User: The target is an OmpL47-type beta-barrel domain-containing protein from Actinomycetes.

Target sequence: MSVTESGAHTFAYRATDRAGNTSPVATLRFTVVSPEDDTTLPQVAAALTGTQDWAWNYVGSATVTLTASDVGSGLDKVEYSLDGQPFAVYTKPLKVDQPGAHVLSYRATDKAGNMVVGTAPFMIVEPAAE

Starting nanobody, numbered sequentially: QVQLVESGGGVVQPGRSLRLSCAASGSISDLFEVGWYRQAPGKQRELVASIIVRYGIINYADSVKGRFTISRDNSKNTMYLQMNSLKPEDTAVYYCYALKAVLLGPGTYRGKEYWGQGTQVTVSS

Backbone model:
């Protein structure tokens, strides 16, 4: 027997021995969760790596790695936006090498539509000249 | 909840200007990003211009750079799109957009997207 509808379900059963005696009715309770019922937020984090100076600026470049998970309905997408650009789907680490101040925005959305957003400002400086 | 109402669309000749307005109401604290998207018939909705509110960072689609200007009047909770030197290719329904981000913990926010109903802009001779 399979149950695919979301929500709480009850299954009742009993046993009968050869003499015709029956056990009390027992119940099994269980819950099926669908994407529309999922209120658990996804998780997303950004890691920035690269050579840094004493002021925590990135020298030359920074690499952005996003990690995301969802224990509920599962991830739909992971996206990023650099410096206000339109959100794009994250598929692999990004290298950012333009000097100056940057703002990374990133987000994860699960299949139920729950969304988490994060931001990470960072600075890239040119390597020191001779 | 956030409500967004666009106005200012219309029919104009190529080379003319229009100014779109988007009035925001409801729970409008914690807006992370606001902007304008457009959708032409048979095409996907595309970004026109956006503001990351916290940092004041503005971005424009390449097709509108130098012609369109996004701005805000915080005292009126209104966002504007000034559209100069309009071309037939700018014909679309223009949507006001907001991303609300409510703090959950260090550097982490619950996000919710909000859209206006759209205003038609038609550029034709």
């Amino acid at each position: 027997m399979s149950v695919t509808e979301s929500g709480a379900h009850t299954f009742a059963y009993r046993a009968t021995d050869r003499a015709g005696n029956t056990s009390p009715v027992a119940t099994l309770r269980f819950t099926v969760v669908s994407p529309e019922d999922d209120t658990t937020l996804p998780q997303v984090a950004a890691a920035l790596t690269g050579t840094q100076d004493w002021a925590w600026n990135y020298v030359g470049s920074a690499t952005v790695t996003l990690t995301a998970s969802d224990v509920g309905s599962g991830l739909d997408k992971v996206e990023y936006s650099l410096d206000g650009q339109p959100f794009a789907v994250y598929t692999k680490p990004l290298k950012v090498d333009q000097p100056g101040a940057h703002v990374l925005s990133y987000r994860a959305t699960d299949k139920a539509g729950n969304m988490v957003v994060g931001t990470a400002p960072f600075m890239i400086v040119e390597p020191a000249a001779e | 909840q956030v409500q967004l109402v666009e106005s200012g669309g219309g029919v104009v000749q190529p080379g003319r200007s229009l100014r779109l307005s988007c009035a925001a109401s409801g729970s409008i604290s914690d807006l992370f990003e606001v902007g304008w998207y457009r959708q032409a018939p048979g095409k996907q909705r595309e970004l026109v211009a956006s503001i990351i509110v916290r940092y004041g960072i503005i971005n424009y689609a390449d097709s509108v750079k130098g012609r369109f200007t996004i701005s805000r009047d915080n005292s009126k909770n209104t966002m504007y799109l000034q559209m100069n030197s309009l071309k037939p290719e700018d014909t679309a329904v223009y949507y006001c957009y907001a991303l609300k981000a409510v703090l959950l913990g260090p550097g982490t926010y619950r996000g919710k997207e909000y859209w206006g109903q759209g205003t038609q802009v038609t550029v034709s001779s």

Expert: Every structure and binding outcome discussed here is a computational prediction, not a measurement.

User: What do the nanobody replacements L104M and G111T do?

Expert: Computed binding goes down. In CDR3, L104 originally rests against target L41, and G111 forms a backbone-to-backbone hydrogen bond with target M115. The variant has no reliable placement. A branched threonine may disturb that backbone pairing, though methionine could also be responsible. The starting sequence remains the working design.

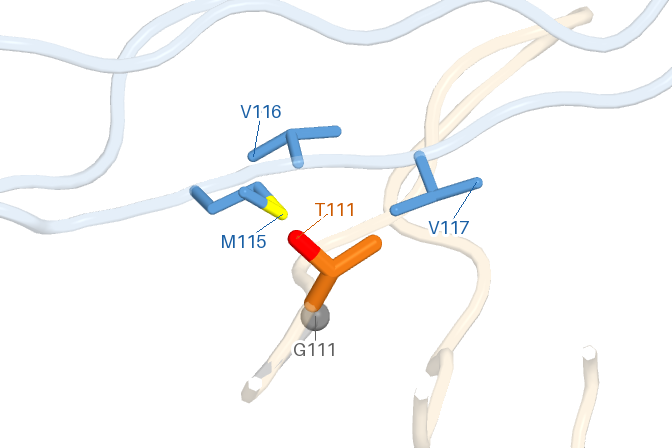
G111T overlaid on the earlier pose, with the old residue gray, the new one orange and target M115, V116 and V117 blue. Throughout, dashed lines are the polar contacts of just the one model drawn; the text counts only contacts that most of the models share.

User: How about F32Y, A101L and G107N?

Expert: This variant is predicted to bind much more tightly and becomes the working design. In CDR1, F32 lies against target S105 and T119; tyrosine's added hydroxyl allows a hydrogen bond to S105. In CDR3, L101 reaches hydrophobic target V117, where alanine has no lasting contact. N107 hydrogen-bonds to target T119, which glycine only grazes. Any of these could contribute.

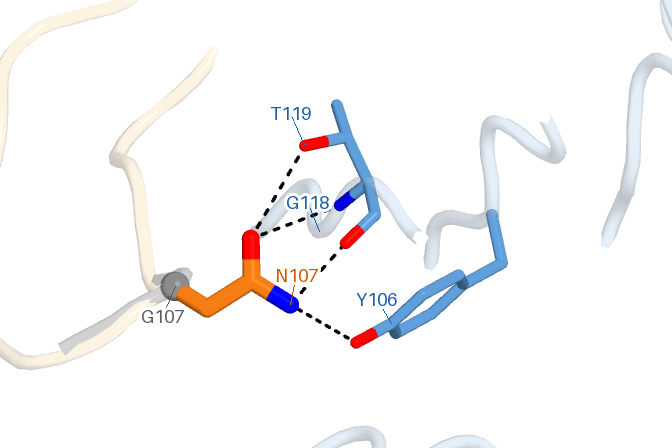
G107N beside target Y106, G118 and T119.

User: And Y55W, Y109V and R110W?

Expert: Computed binding falls sharply, so none is kept. In the working design, Y55 of CDR2 touches target V103, Y109 pairs its backbone with target V117, and R110 leans on target L41. The variant cannot be placed with confidence. Bulky tryptophans may fit poorly, or valine may cover V117 less well than a ring.

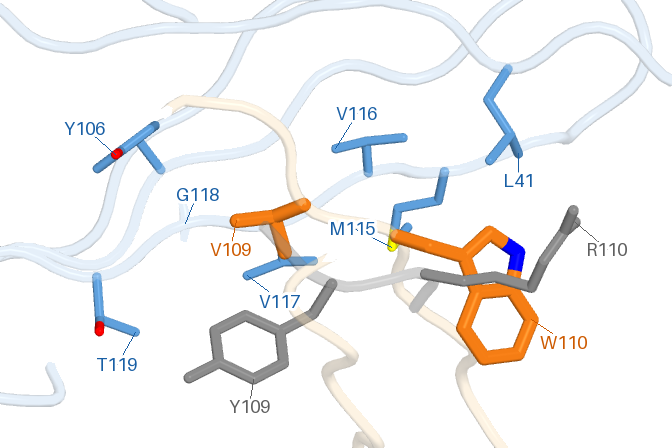
Y109V and R110W on the earlier pose, near target L41, M115 and V117.

User: What happens with Y55R and G111R?

Expert: Predicted binding is far weaker, with no dependable pose, and both are dropped. Arginine puts a charge where Y55 meets nonpolar target V103. At 111, it may crowd the backbone pairing with target M115 or repel nearby target R107.

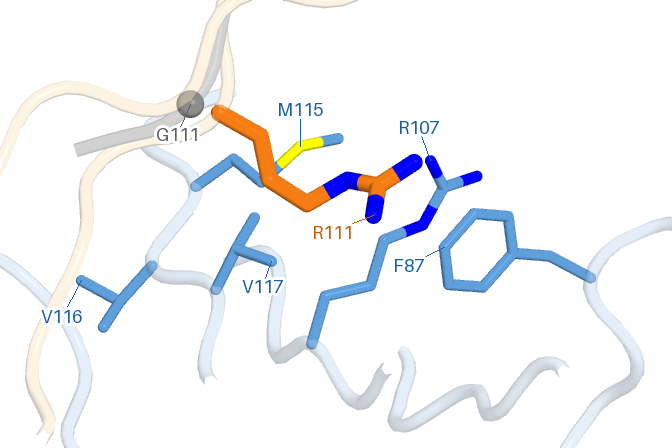
G111R on the earlier pose, near target F87, R107 and M115.

User: What about V53I and L99F?

Expert: Computed binding drops steeply, and the working design stays. V53 in CDR2 has no persistent target contact, while L99 in CDR3 only brushes target R107 and M115. The variant's pose is uncertain, and these sparse contacts don't explain the loss.

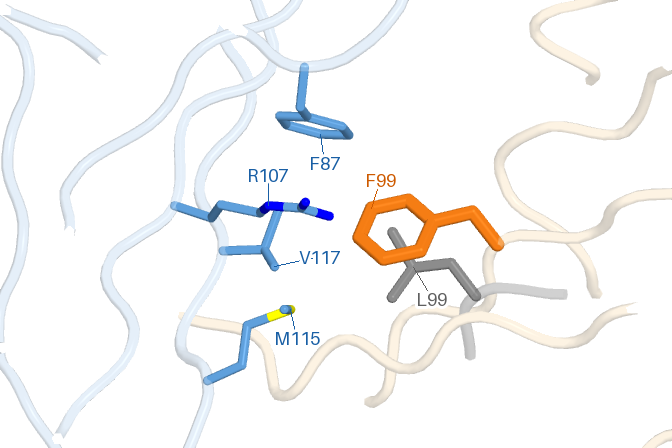
L99F with target F87, R107, M115 and V117.

User: How do I52Y, R54Y and L101I fare?

Expert: The variant is predicted to bind much more weakly and is discarded. In CDR2, I52 touches target G84, whereas Y52 spreads along the target loop from G84 to F87, hydrogen-bonding to the backbone of Q85 and F87. But the nanobody shifts. Although its Y32 gains target F87, I101 hardly reaches target V117, Y54 loses arginine's faint contact with target T119, and N107 loses its hydrogen bond there. The loop contacts seem to come at the expense of the strand.

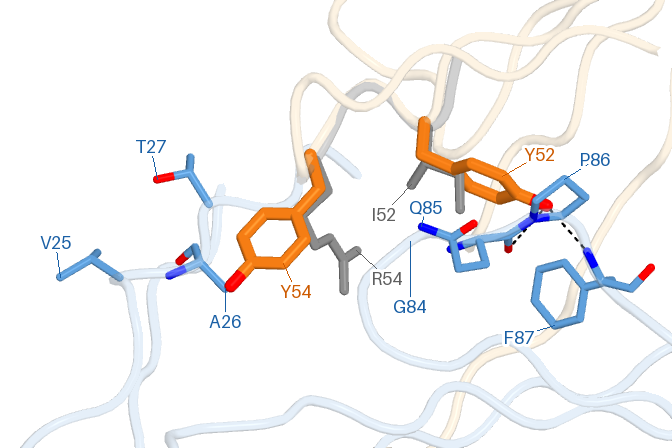
I52Y and R54Y with target G84 to F87, the old binder overlaid on the new pose.

User: And Y32K, Y55I and E113D?

Expert: Computed binding goes down, so these are left behind. The pose moves, and neither K32 nor I55 holds a target contact, giving up the tyrosines' hydrogen bond to target S105 and packing against target V103. In CDR3, E113 lies against target M115, which the shorter aspartate scarcely reaches.

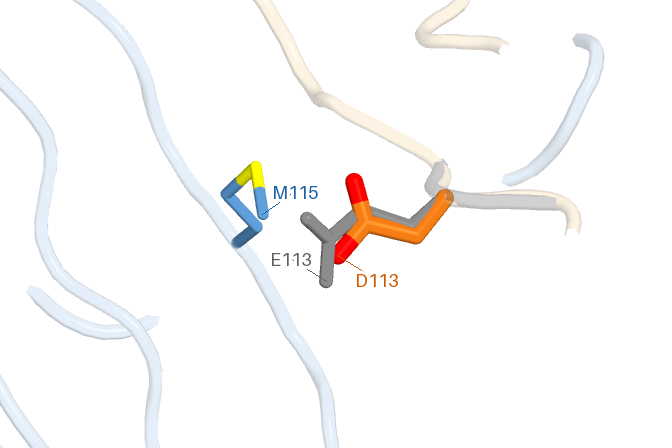
E113D beside target M115, the old binder overlaid on the new pose.

User: What about Y32Q, R54N and L99F?

Expert: A large fall in computed binding rules them out, and no trustworthy pose emerges. Glutamine can hydrogen-bond but lacks the ring that may position Y32 against target S105. R54 only skims target T119. L99F features in another loss, hinting at crowding near target M115, though it is not tested alone.

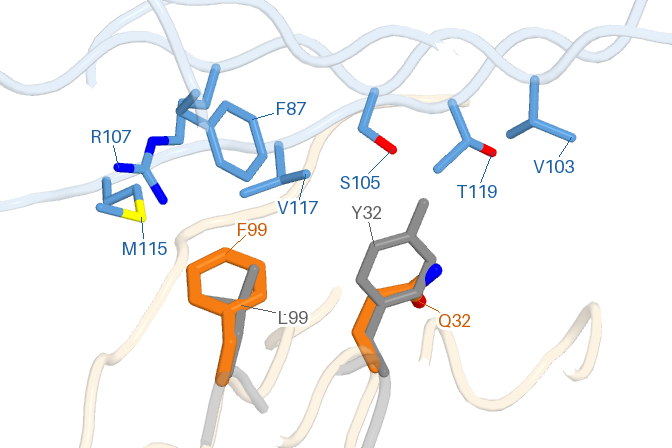
L99F and Y32Q on the earlier pose, near target S105, M115 and T119.

User: What comes of S50T, I52L and L101F?

Expert: Predicted binding weakens greatly, and the working design is unchanged. In that design, S50 of CDR2 has no stable contact, I52 meets target G84, and L101 covers target V117. A rigid phenylalanine might overfill that last spot, but without a credible pose the cause is unresolved.

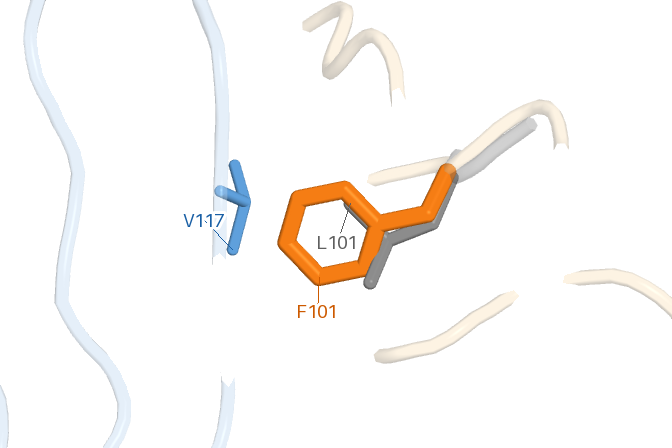
L101F on the earlier pose, beside target V117.

User: And Y55R, L104P and T108I?

Expert: This variant is expected to bind far more weakly and is set aside. Its placement is unreliable. It alters the side chains meeting target V103 and L41, through Y55 and L104 respectively, while T108 has only glancing contact with target V116 and V117. Proline could also distort CDR3.

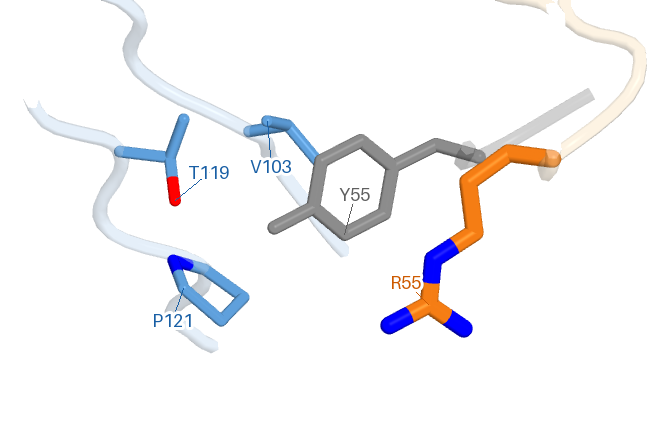
Y55R on the earlier pose, near target V103, T119 and P121.

User: What do L104I, N107G and G111A do?

Expert: Computed binding goes down a long way, with no convincing pose, so none is retained. Glycine at 107 cannot make the side-chain hydrogen bond to target T119, and isoleucine changes the shape facing target L41. Even alanine may hinder the pairing of position 111 with target M115, although the other replacements cloud that inference.

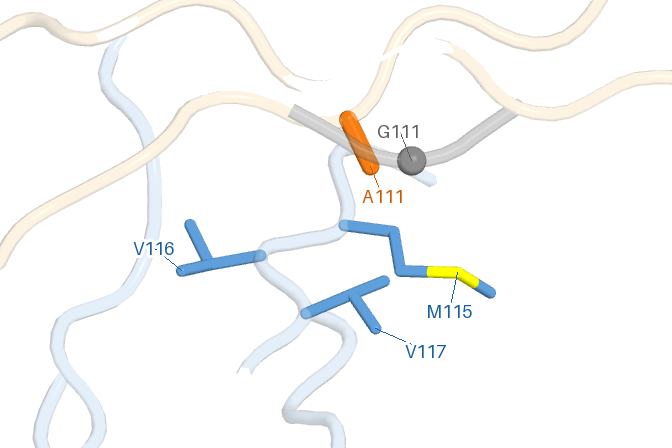
G111A beside target M115, V116 and V117.

User: How about D30S, E33Q and P106V?

Expert: Computed binding goes up, making this the working design. In CDR1, E33 only grazes target F87, whereas Q33 hydrogen-bonds to the backbone of target G84. An amide can donate a hydrogen bond that charged glutamate cannot, and shedding negative charge may help near target D83. Nanobody L99 gains target F87, while Y109 stops packing against target V117. Positions 30 and 106 make no lasting contact before or after, yet may contribute indirectly.

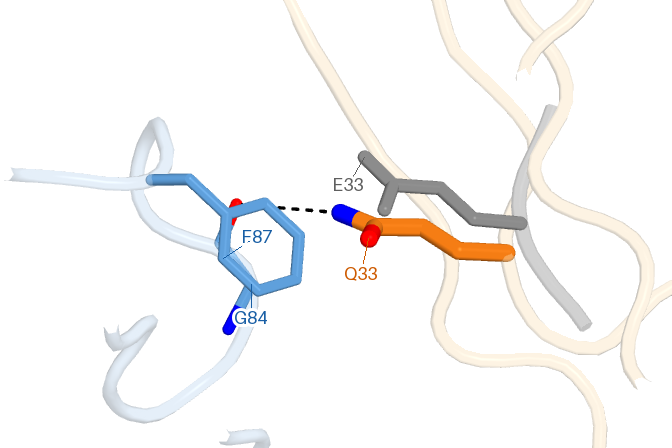
E33Q beside target G84 and F87.

User: And I52L with L103P?

Expert: The variant is predicted to bind more tightly and takes over as the working design. Position 52 moves from target D83 and G84 to target V103, a natural hydrophobic partner for leucine. Nanobody N59 gains a hydrogen bond to the backbone of target D83. Meanwhile, I57 leaves that residue, and Y55 and N107 lose hydrogen bonds to target T119 and Y106, respectively. Nanobody position 103 stays out of steady contact, though proline may stiffen CDR3. I52L also appears in an earlier losing variant, so its company evidently matters.

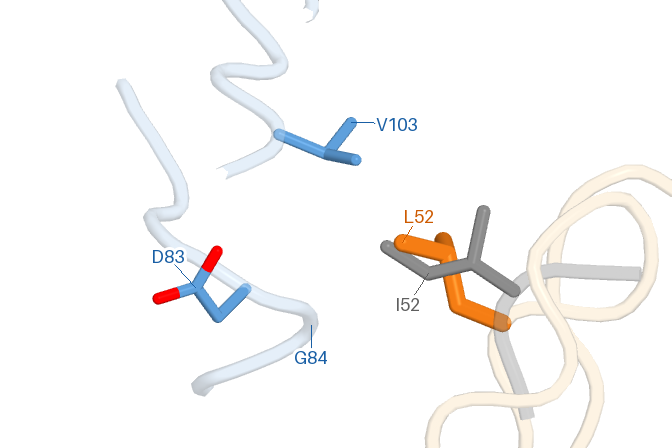
I52L with target D83, G84 and V103.

User: What about Q33R, L99M and R110Y?

Expert: Computed binding declines steeply, and they are not adopted. R33 keeps the hydrogen bond to target G84 and adds others to target S81 and Q85. M99 still touches target F87, and Y110 preserves arginine's contacts with target L41 and N114. Nanobody I57 and N59 gain packing too. The contacts don't account for this loss.

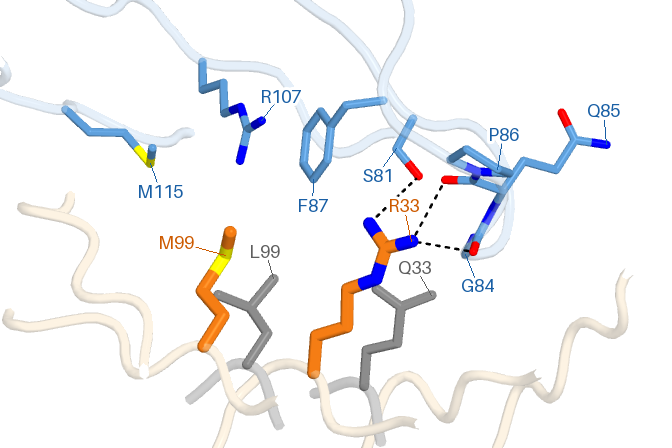
Q33R and L99M near target S81, G84, Q85 and F87.

User: And S50E, L99M and R110E?

Expert: The variant is predicted to bind far more weakly and is rejected. E50 gives up serine's hydrogen bond to target G84, M99 trades target F87 for M115, and E110 keeps target L41 but loses the hydrogen bond to N114. Nanobody Y32 loses its packing against target S105 and T119, and Q33 its bond to G84. New contacts from N59 to target P86 and Y109 to target V117 apparently don't compensate.

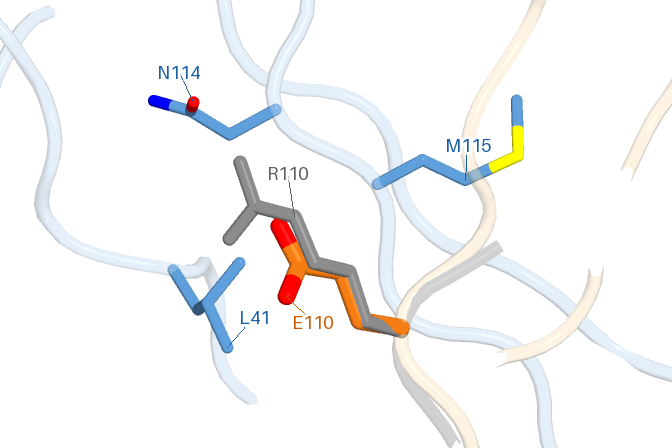
R110E beside target L41, N114 and M115.

User: Which design comes out best overall?

Expert: The one carrying D30S, F32Y, E33Q, I52L, A101L, L103P, P106V and G107N. It has a confidently modelled interface and is predicted to bind much more tightly than the start.

Final sequence: QVQLVESGGGVVQPGRSLRLSCAASGSISSLYQVGWYRQAPGKQRELVASILVRYGIINYADSVKGRFTISRDNSKNTMYLQMNSLKPEDTAVYYCYALKLVPLGVNTYRGKEYWGQGTQVTVSS

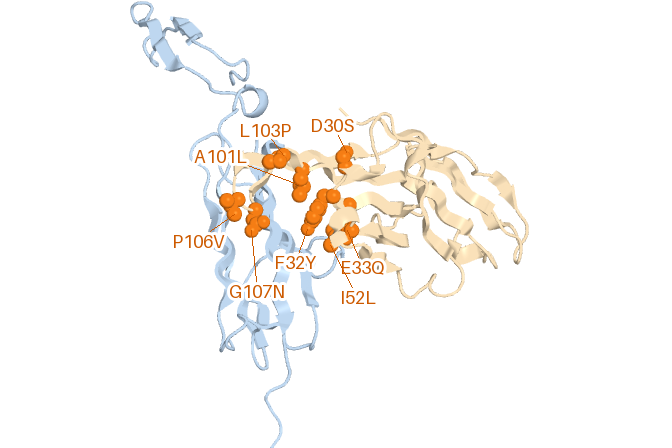
The final complex, with the target pale blue, the binder pale orange and side chains that differ from the start as orange spheres.

User: What does this target want from a binder?

Expert: The predictions favor backbone pairing along the target's M115 to V117 strand, through nanobody Y109 and G111. Beside it, nanobody R110 hydrogen-bonds to target N114, and E113 forms a salt bridge with target R107.

They also favor leucines against hydrophobic patches: nanobody 52 at target V103, 99 at F87, 101 at V117 and 104 at L41. Tyrosines suit nanobody 32, at target S105 and T119, and 55, at V103. The target's D83 to P86 loop takes neutral hydrogen-bonding side chains from nanobody Q33, S50 and N59, with framework L47 against P86.

Since replacements come in groups, individual effects remain inferences. Still, the predictions argue against any side chain at nanobody 111, larger aromatics at 52, 99 or 101, and replacing Y32, Y55, L104 or R110. Extra contacts alone do not ensure tighter predicted binding.